# Editing a minibinder against a DUF922 protein

The target is a DUF922 domain-containing protein from Alphaproteobacteria, and the sequence used here may be a single domain of it. The binding site runs across several strands and takes in nearby loops and helices, offering a mix of basic, polar and hydrophobic side chains.

Target sequence: MKVAETIPKPAMKTFTVKGKTIVEVFNALEKHKWWGRYRSNESARWTGSGKMMNRISVTAKPVIYLPVWANYKSVNKPSQKSWDKMLKALKKHEEHHHTIFTEEVAAWKKEMEADGDQSKSDVEAAWKAFKKNTQKAQDDYDKRTNHGEKEGVVLEQP

The starting design is a 66-residue minibinder with three helices, preceded by an N-terminal stretch that is mostly loop.

Starting sequence: MDDNESDYGSQSGSSDAADADALEDELLDQELAAWARENGIDTSALLALNNGDMSFDEFLKIVYGA

Co-folded model of the target and the binder:
Amino acid sequence: MKVAETIPKPAMKTFTVKGKTIVEVFNALEKHKWWGRYRSNESARWTGSGKMMNRISVTAKPVIYLPVWANYKSVNKPSQKSWDKMLKALKKHEEHHHTIFTEEVAAWKKEMEADGDQSKSDVEAAWKAFKKNTQKAQDDYDKRTNHGEKEGVVLEQP
Amino acid sequence: MDDNESDYGSQSGSSDAADADALEDELLDQELAAWARENGIDTSALLALNNGDMSFDEFLKIVYGA
């Protein structure tokens, strides 16, 4: 089996949160379902000869969402620094989700390339198993980091 | 052709349920655009960020006036 992968750098998107103080912006983030988000947006195609598949193409359209503090310019410098510290850690956390995804694709590529040609139903099952395993790796990362809090994704009061 | 044609497989990534993702993304884009307009931030900066021509750190410098 031959596997080709096309995984670009994540697109960056933002959203705004409002607050005149660290406490208010913390509350705004808590009302949001997430502080940052990674989506891999992966898909795959497979081709073959007769009933057997011999090629897989994996593509992704990954995206990272990060917050912008709408009131940032108007708050004091200690609050800005607390926000900057959190945001830097959050960006790294979301980028690590992308690293996990690319590592999972690379591992799956090696597994599929070690095998011979497979039926369409076996490739479909392997792709579904890959997605389940990748989701588990992503969830385990969030669990062991407490969704980034252990990596500095926290808003410290100045 | 069907004997030699393969099927195409495609599926959403590792985030939450796909049924609400497109609507959520549009609402976020609208909120960001409104905020940018209120603060005099050029739409070209938003596009450059989204398509990778501008880093997030560069975007923050524009937004935060650094």

Nothing here is measured in a lab: the structures and the effect of every edit are computed predictions. Each mutant is made from the running best and compared with it, beginning with the starting design. Edits always refer to binder positions.

## D3E/G13A

In the binder, Asp3 grazes the target's Gly50 and Lys51, while Gly13, in a short strand, grazes its Glu42. Could D3E/G13A boost affinity?

No, predicted binding stays level. The binder shifts and Glu3 forms a salt bridge with target Arg45, but binder Glu24 loses its bridge to target Arg37. One ion pair may simply replace another, and the edits are dropped.

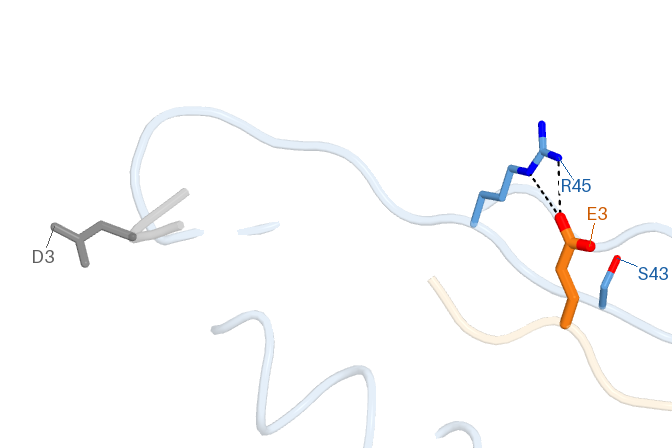
D3E near target Ser43 and Arg45, with the old side chain gray, the new one orange and target residues blue. Each close-up shows one of several predicted models, with close polar atoms joined by dashes; the text goes by what most predictions agree on, which may be fewer bonds.

## G9V/F56Q

Loop residue Gly9 lightly touches target Ala44, Arg45 and Trp46. Phe56, in the binder's third helix, packs against target Met12, Thr14, Leu66, Leu87 and Lys91. Say we engineer in G9V/F56Q: gain, loss, or no real change?

A predicted loss, so neither edit is kept. The mutant cannot be placed reliably on the target. Glutamine plausibly suits this largely hydrophobic patch less well than an aromatic ring, but Val9 could also contribute.

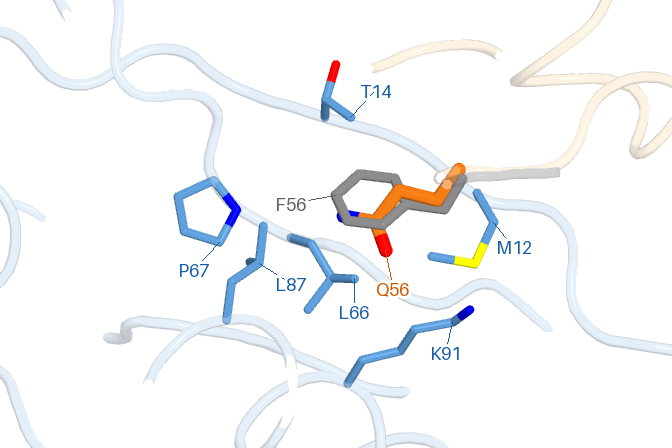
F56Q among target Met12, Thr14, Leu66, Pro67, Leu87 and Lys91.

## S14N

Ser14 lies in a binder loop and makes no lasting contact with the target. Would you rate S14N positive, negative, or null for affinity?

Null, according to the prediction. The pose moves, but asparagine finds no partner either, and the running best is unchanged.

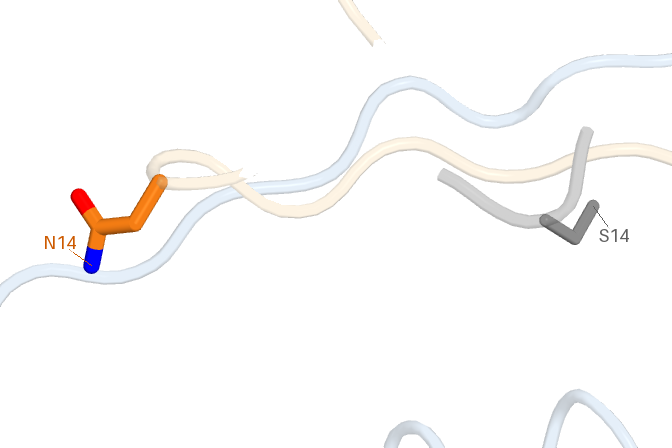
S14N, with no target residue near enough to draw.

## N4D

Asn4 is another binder loop residue without a steady partner. Imagine a version that differs from the running best only by N4D. How would its affinity compare?

Modelled affinity is comparable. Although the binder shifts, the added negative charge pairs with nothing consistently, and the edit is set aside.

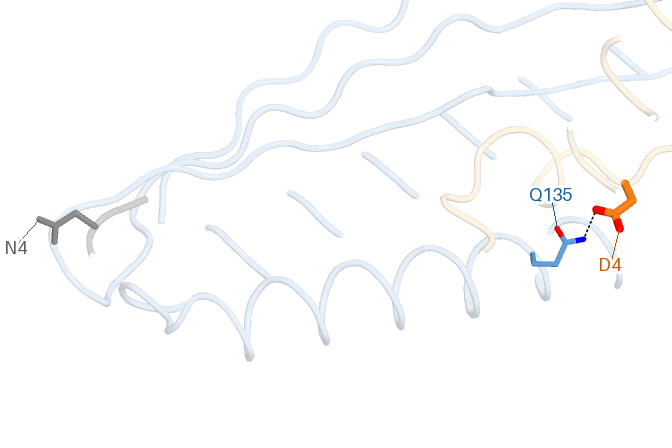
N4D, shown with target Gln135.

## G9R

Binder Gly9 has no side chain and only brushes target Ala44, Arg45 and Trp46. Could G9R strengthen binding?

No, binding is expected to stay level. In a shifted pose, Arg9 forms a salt bridge with target Glu149 and rests against that residue, Trp35 and Val153. It also hydrogen-bonds to the target backbone at Trp35, Gly36 and Val153, while binder Ser10 gains bonds to target His93, Glu94 and His147. The contacts do not explain why this brings no benefit, though ordering a flexible loop may carry an offsetting cost. Glycine stays.

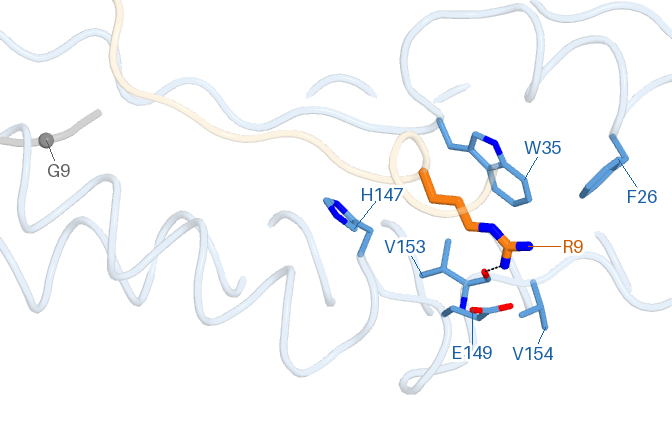
G9R with target Phe26, Trp35, His147, Glu149, Val153 and Val154.

## G13H/D21Q

Binder Gly13 skims target Glu42, and Asp21, in the first helix, forms salt bridges with target Arg37 and Arg39. Say we introduce G13H/D21Q: does binding gain, lose, or hold?

No real change is predicted, and neither edit is kept. The pose shifts, with His13 just reaching target Lys131. Gln21 still leans on target Arg39 but loses both salt bridges. The neighbouring binder acids Glu24 and Asp25 may be enough to satisfy this basic patch.

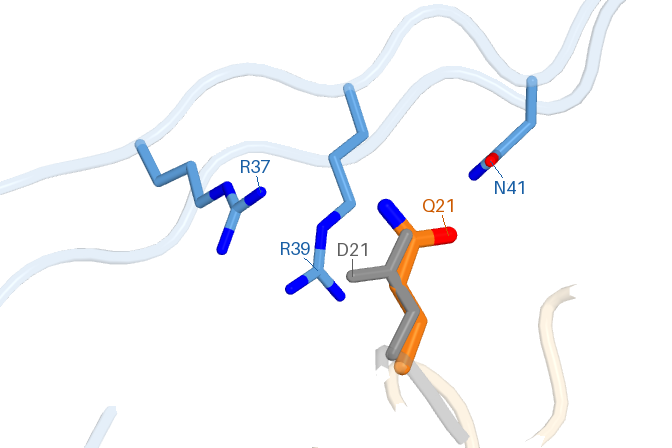
D21Q beside target Arg37, Arg39 and Asn41.

## G13T

Here binder Gly13, with its faint contact to target Glu42, takes on a small branched side chain. Is G13T positive, negative, or null for affinity?

Most likely null, as modelled. Thr13 only grazes target Lys33 in the shifted pose, and binder Leu28 picks up a contact with target His32. Alanine, histidine and threonine all appear tolerated, suggesting that little depends on position 13. The running best stands.

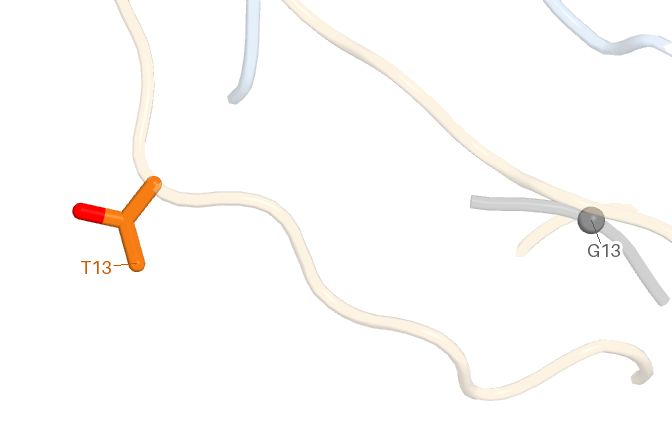
G13T, with no target residue within drawing distance.

## G9D/Q11N

Binder Gly9 sits loosely by target Ala44, Arg45 and Trp46, and Gln11, in the binder's strand, rests against target Lys131. Imagine the running best with only G9D/Q11N added. How would affinity compare?

Predicted affinity is roughly unchanged. The pose moves, letting Asp9 form a salt bridge with target Arg39 and backbone hydrogen bonds with target Tyr38 and Ser40. Asn11 hydrogen-bonds to target Asn41. Binder Glu5 gains contacts with target Trp35 and Gly36 but approaches the like-charged Glu149, and binder Asp21 loses its bridge to target Arg37. Gains and costs may cancel, and the edits are dropped.

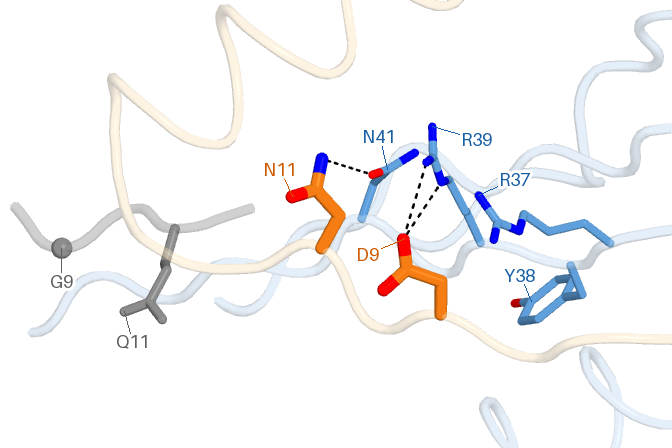
G9D/Q11N with target Arg37, Tyr38, Arg39 and Asn41.

## S6A/Q11R

Binder loop residue Ser6 brushes target Thr47, while Gln11 lies against target Lys131. Could S6A/Q11R tighten binding?

No, computed binding holds level. After a shift in pose, Ala6 only grazes target Lys33, and Arg11 does the same to target Tyr38 and Arg39. The N-terminal stretch keeps changing partners, which suggests it has no settled place on the target. Neither edit is retained.

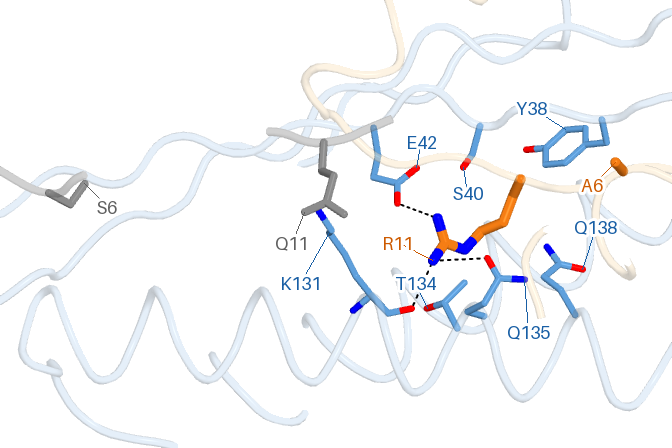
S6A/Q11R with target residues including Tyr38, Ser40, Glu42 and Lys131.

## N4S/D16P

Neither Asn4 nor Asp16, both in binder loops, holds on to the target. Say we build in N4S/D16P: gain, loss, or no real change?

No real change is expected. The pose shifts, but Ser4 and Pro16 remain unengaged. Removing a charge and restricting the backbone here seem to matter little, so the running best stays.

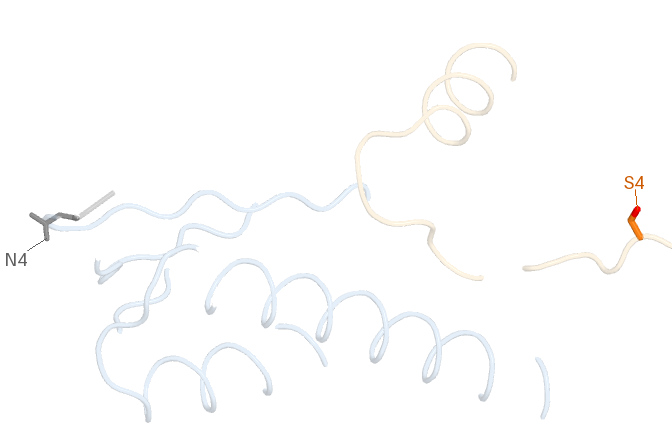
N4S, with no target residue close enough to show.

## D3Y/S12D

Binder Asp3 makes glancing contact with target Gly50 and Lys51, as strand residue Ser12 does with target Glu42 and Lys131. How would you rate D3Y/S12D for affinity: positive, negative, or null?

The prediction is null, and both edits are dropped. In the shifted pose, neither new residue keeps a target contact. An aromatic ring probably adds little without a surface to settle against.

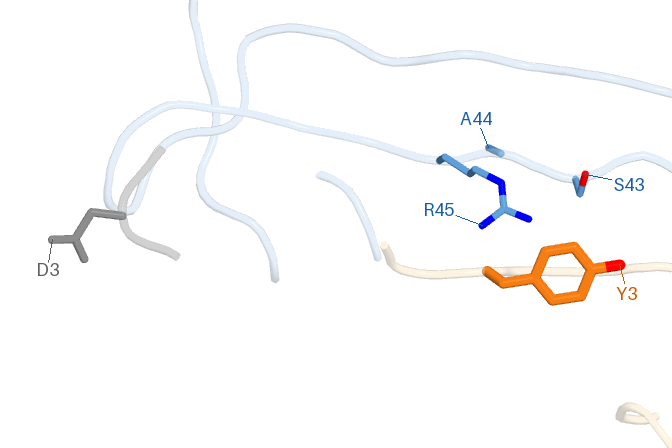
D3Y near target Ser43, Ala44 and Arg45.

## S14N/N50E

Binder Ser14 has no steady partner, while Asn50, in the second helix, rests against target Lys13. Imagine a mutant differing only by S14N/N50E. How would its affinity compare?

Predicted affinity is higher, and both edits pass into the new running best. The pose shifts, and Glu50 keeps the packing against target Lys13 while adding a salt bridge to it. Asn14 still makes no lasting contact. Since S14N alone changes little, the gain probably comes from N50E, which puts a complementary charge on a helix already touching the lysine.

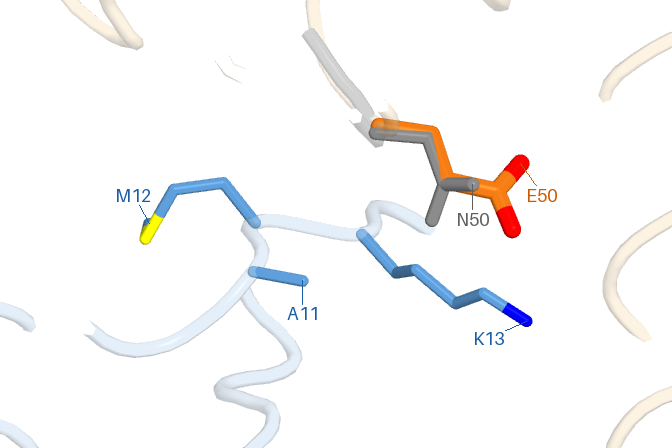
N50E beside target Ala11, Met12 and Lys13.

## D21E

In the new running best, binder Asp21 lies against target Arg39 and forms a salt bridge with it. Could lengthening the acid through D21E boost affinity?

No, binding is predicted to stay level. Glu21 bridges to both target Arg37 and Arg39 in a shifted pose, but other binder acids already serve this patch. That redundancy would also account for the tolerance of glutamine here. Aspartate stays.

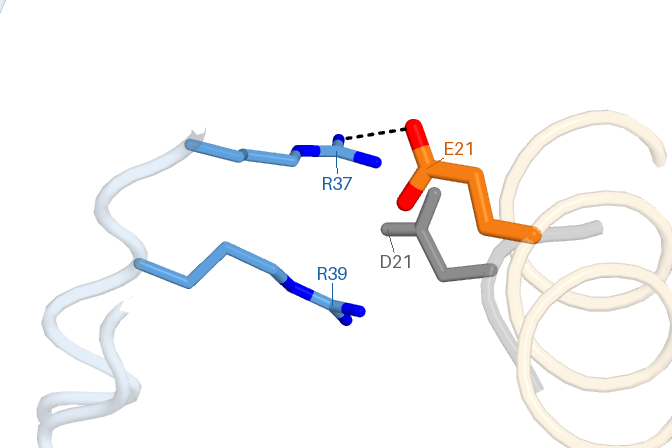
D21E with target Arg37 and Arg39.

## S10D/L32K

Binder loop residue Ser10 has no stable contact, and Leu32, in the first helix, packs against target Thr14. Say we engineer in S10D/L32K: gain, loss, or no real change?

A loss is predicted, and the edits are discarded. No dependable pose emerges, so there are no new contacts to inspect. Lysine may be unwelcome beside a target strand that carries Lys13, but its effect cannot be separated from that of Asp10.

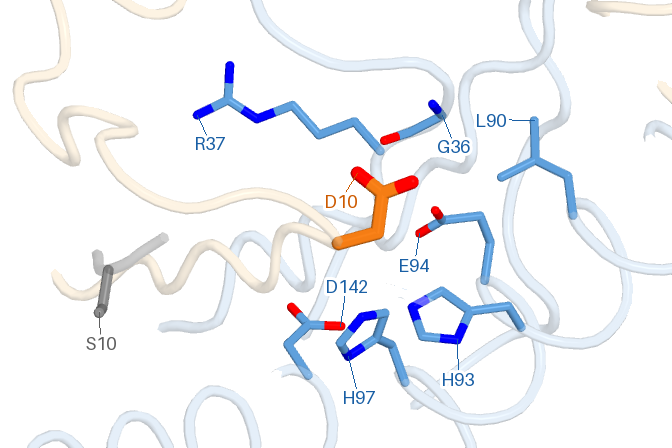
S10D with target residues including Arg37, His93, Glu94 and Asp142.

## S15K

Ser15 sits in a binder loop with no regular target partner. Would you call S15K positive, negative, or null for affinity?

Null is the computed answer. The pose moves, yet Lys15 finds no acid to pair with and no other lasting contact. The edit is not carried forward.

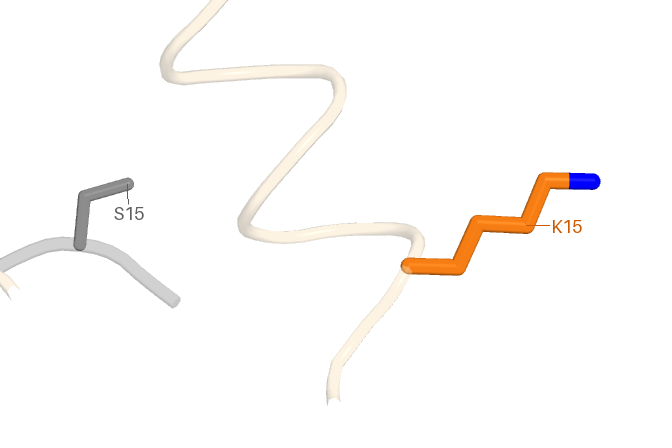
S15K, with no target residue near enough to appear.

## L32Q

Binder Leu32 presents a nonpolar side chain from the first helix to target Thr14. Imagine changing the running best only by L32Q. How would affinity compare?

Predicted affinity is far higher, and this mutant becomes the running best. Gln32 packs against target Thr14 and Phe15 and hydrogen-bonds to Thr14, Thr16 and the backbone of Thr16. Its neutral amide probably suits this strand because it can both donate and accept hydrogen bonds, which leucine's side chain cannot do at all and lysine's does only as a charged donor.

The pose also shifts. Binder Asp25 gains a salt bridge with target Arg37, while binder Asp29 takes over its hydrogen bond to target Tyr65 and packs against target Lys13. Binder Leu28 and Trp35 lose contact with target Phe15 and Ala70, respectively.

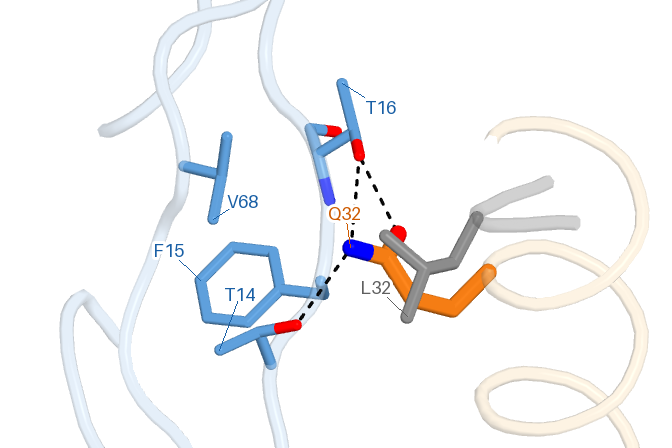
L32Q with target Thr14, Phe15, Thr16 and Val68.

## S14N/L32Q/N50E together

The best design overall carries these three edits. It is predicted to bind far better than the starting design, and its interface is modelled with confidence.

Final sequence: MDDNESDYGSQSGNSDAADADALEDELLDQEQAAWARENGIDTSALLALENGDMSFDEFLKIVYGA

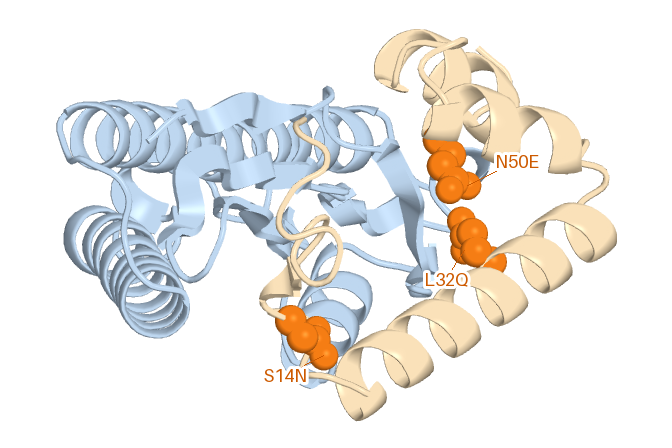
The whole final complex, with the target pale blue, the binder pale orange and the side chains changed by S14N/L32Q/N50E as orange spheres.

## What this target wants from a binder

The predictions favor an interface carried by the binder's helices. The clearest preference is for glutamine at position 32, hydrogen-bonding to target Thr14 and Thr16, followed by glutamate at position 50, paired with target Lys13. Binder acids at 21, 24, 25 and 29 complement target Lys13, Lys33, Arg37 and Arg39, although position 21 also tolerates a neutral amide.

The modelled complex also relies on large nonpolar and aromatic side chains. Binder Phe56 covers target Met12, Leu66 and Leu87, and binder Tyr64 packs against target Val68 and Tyr72 while hydrogen-bonding to Trp83. Binder Leu28, Trp35, Leu49, Phe59 and Leu60 add further packing, though these five and Tyr64 are untested by edits.

The predictions argue against a polar residue at 56 or a positive charge at 32, with the caution that each is seen only alongside a second edit. They give little reason to rework the N-terminal stretch, where even extensive new contacts leave predicted affinity level.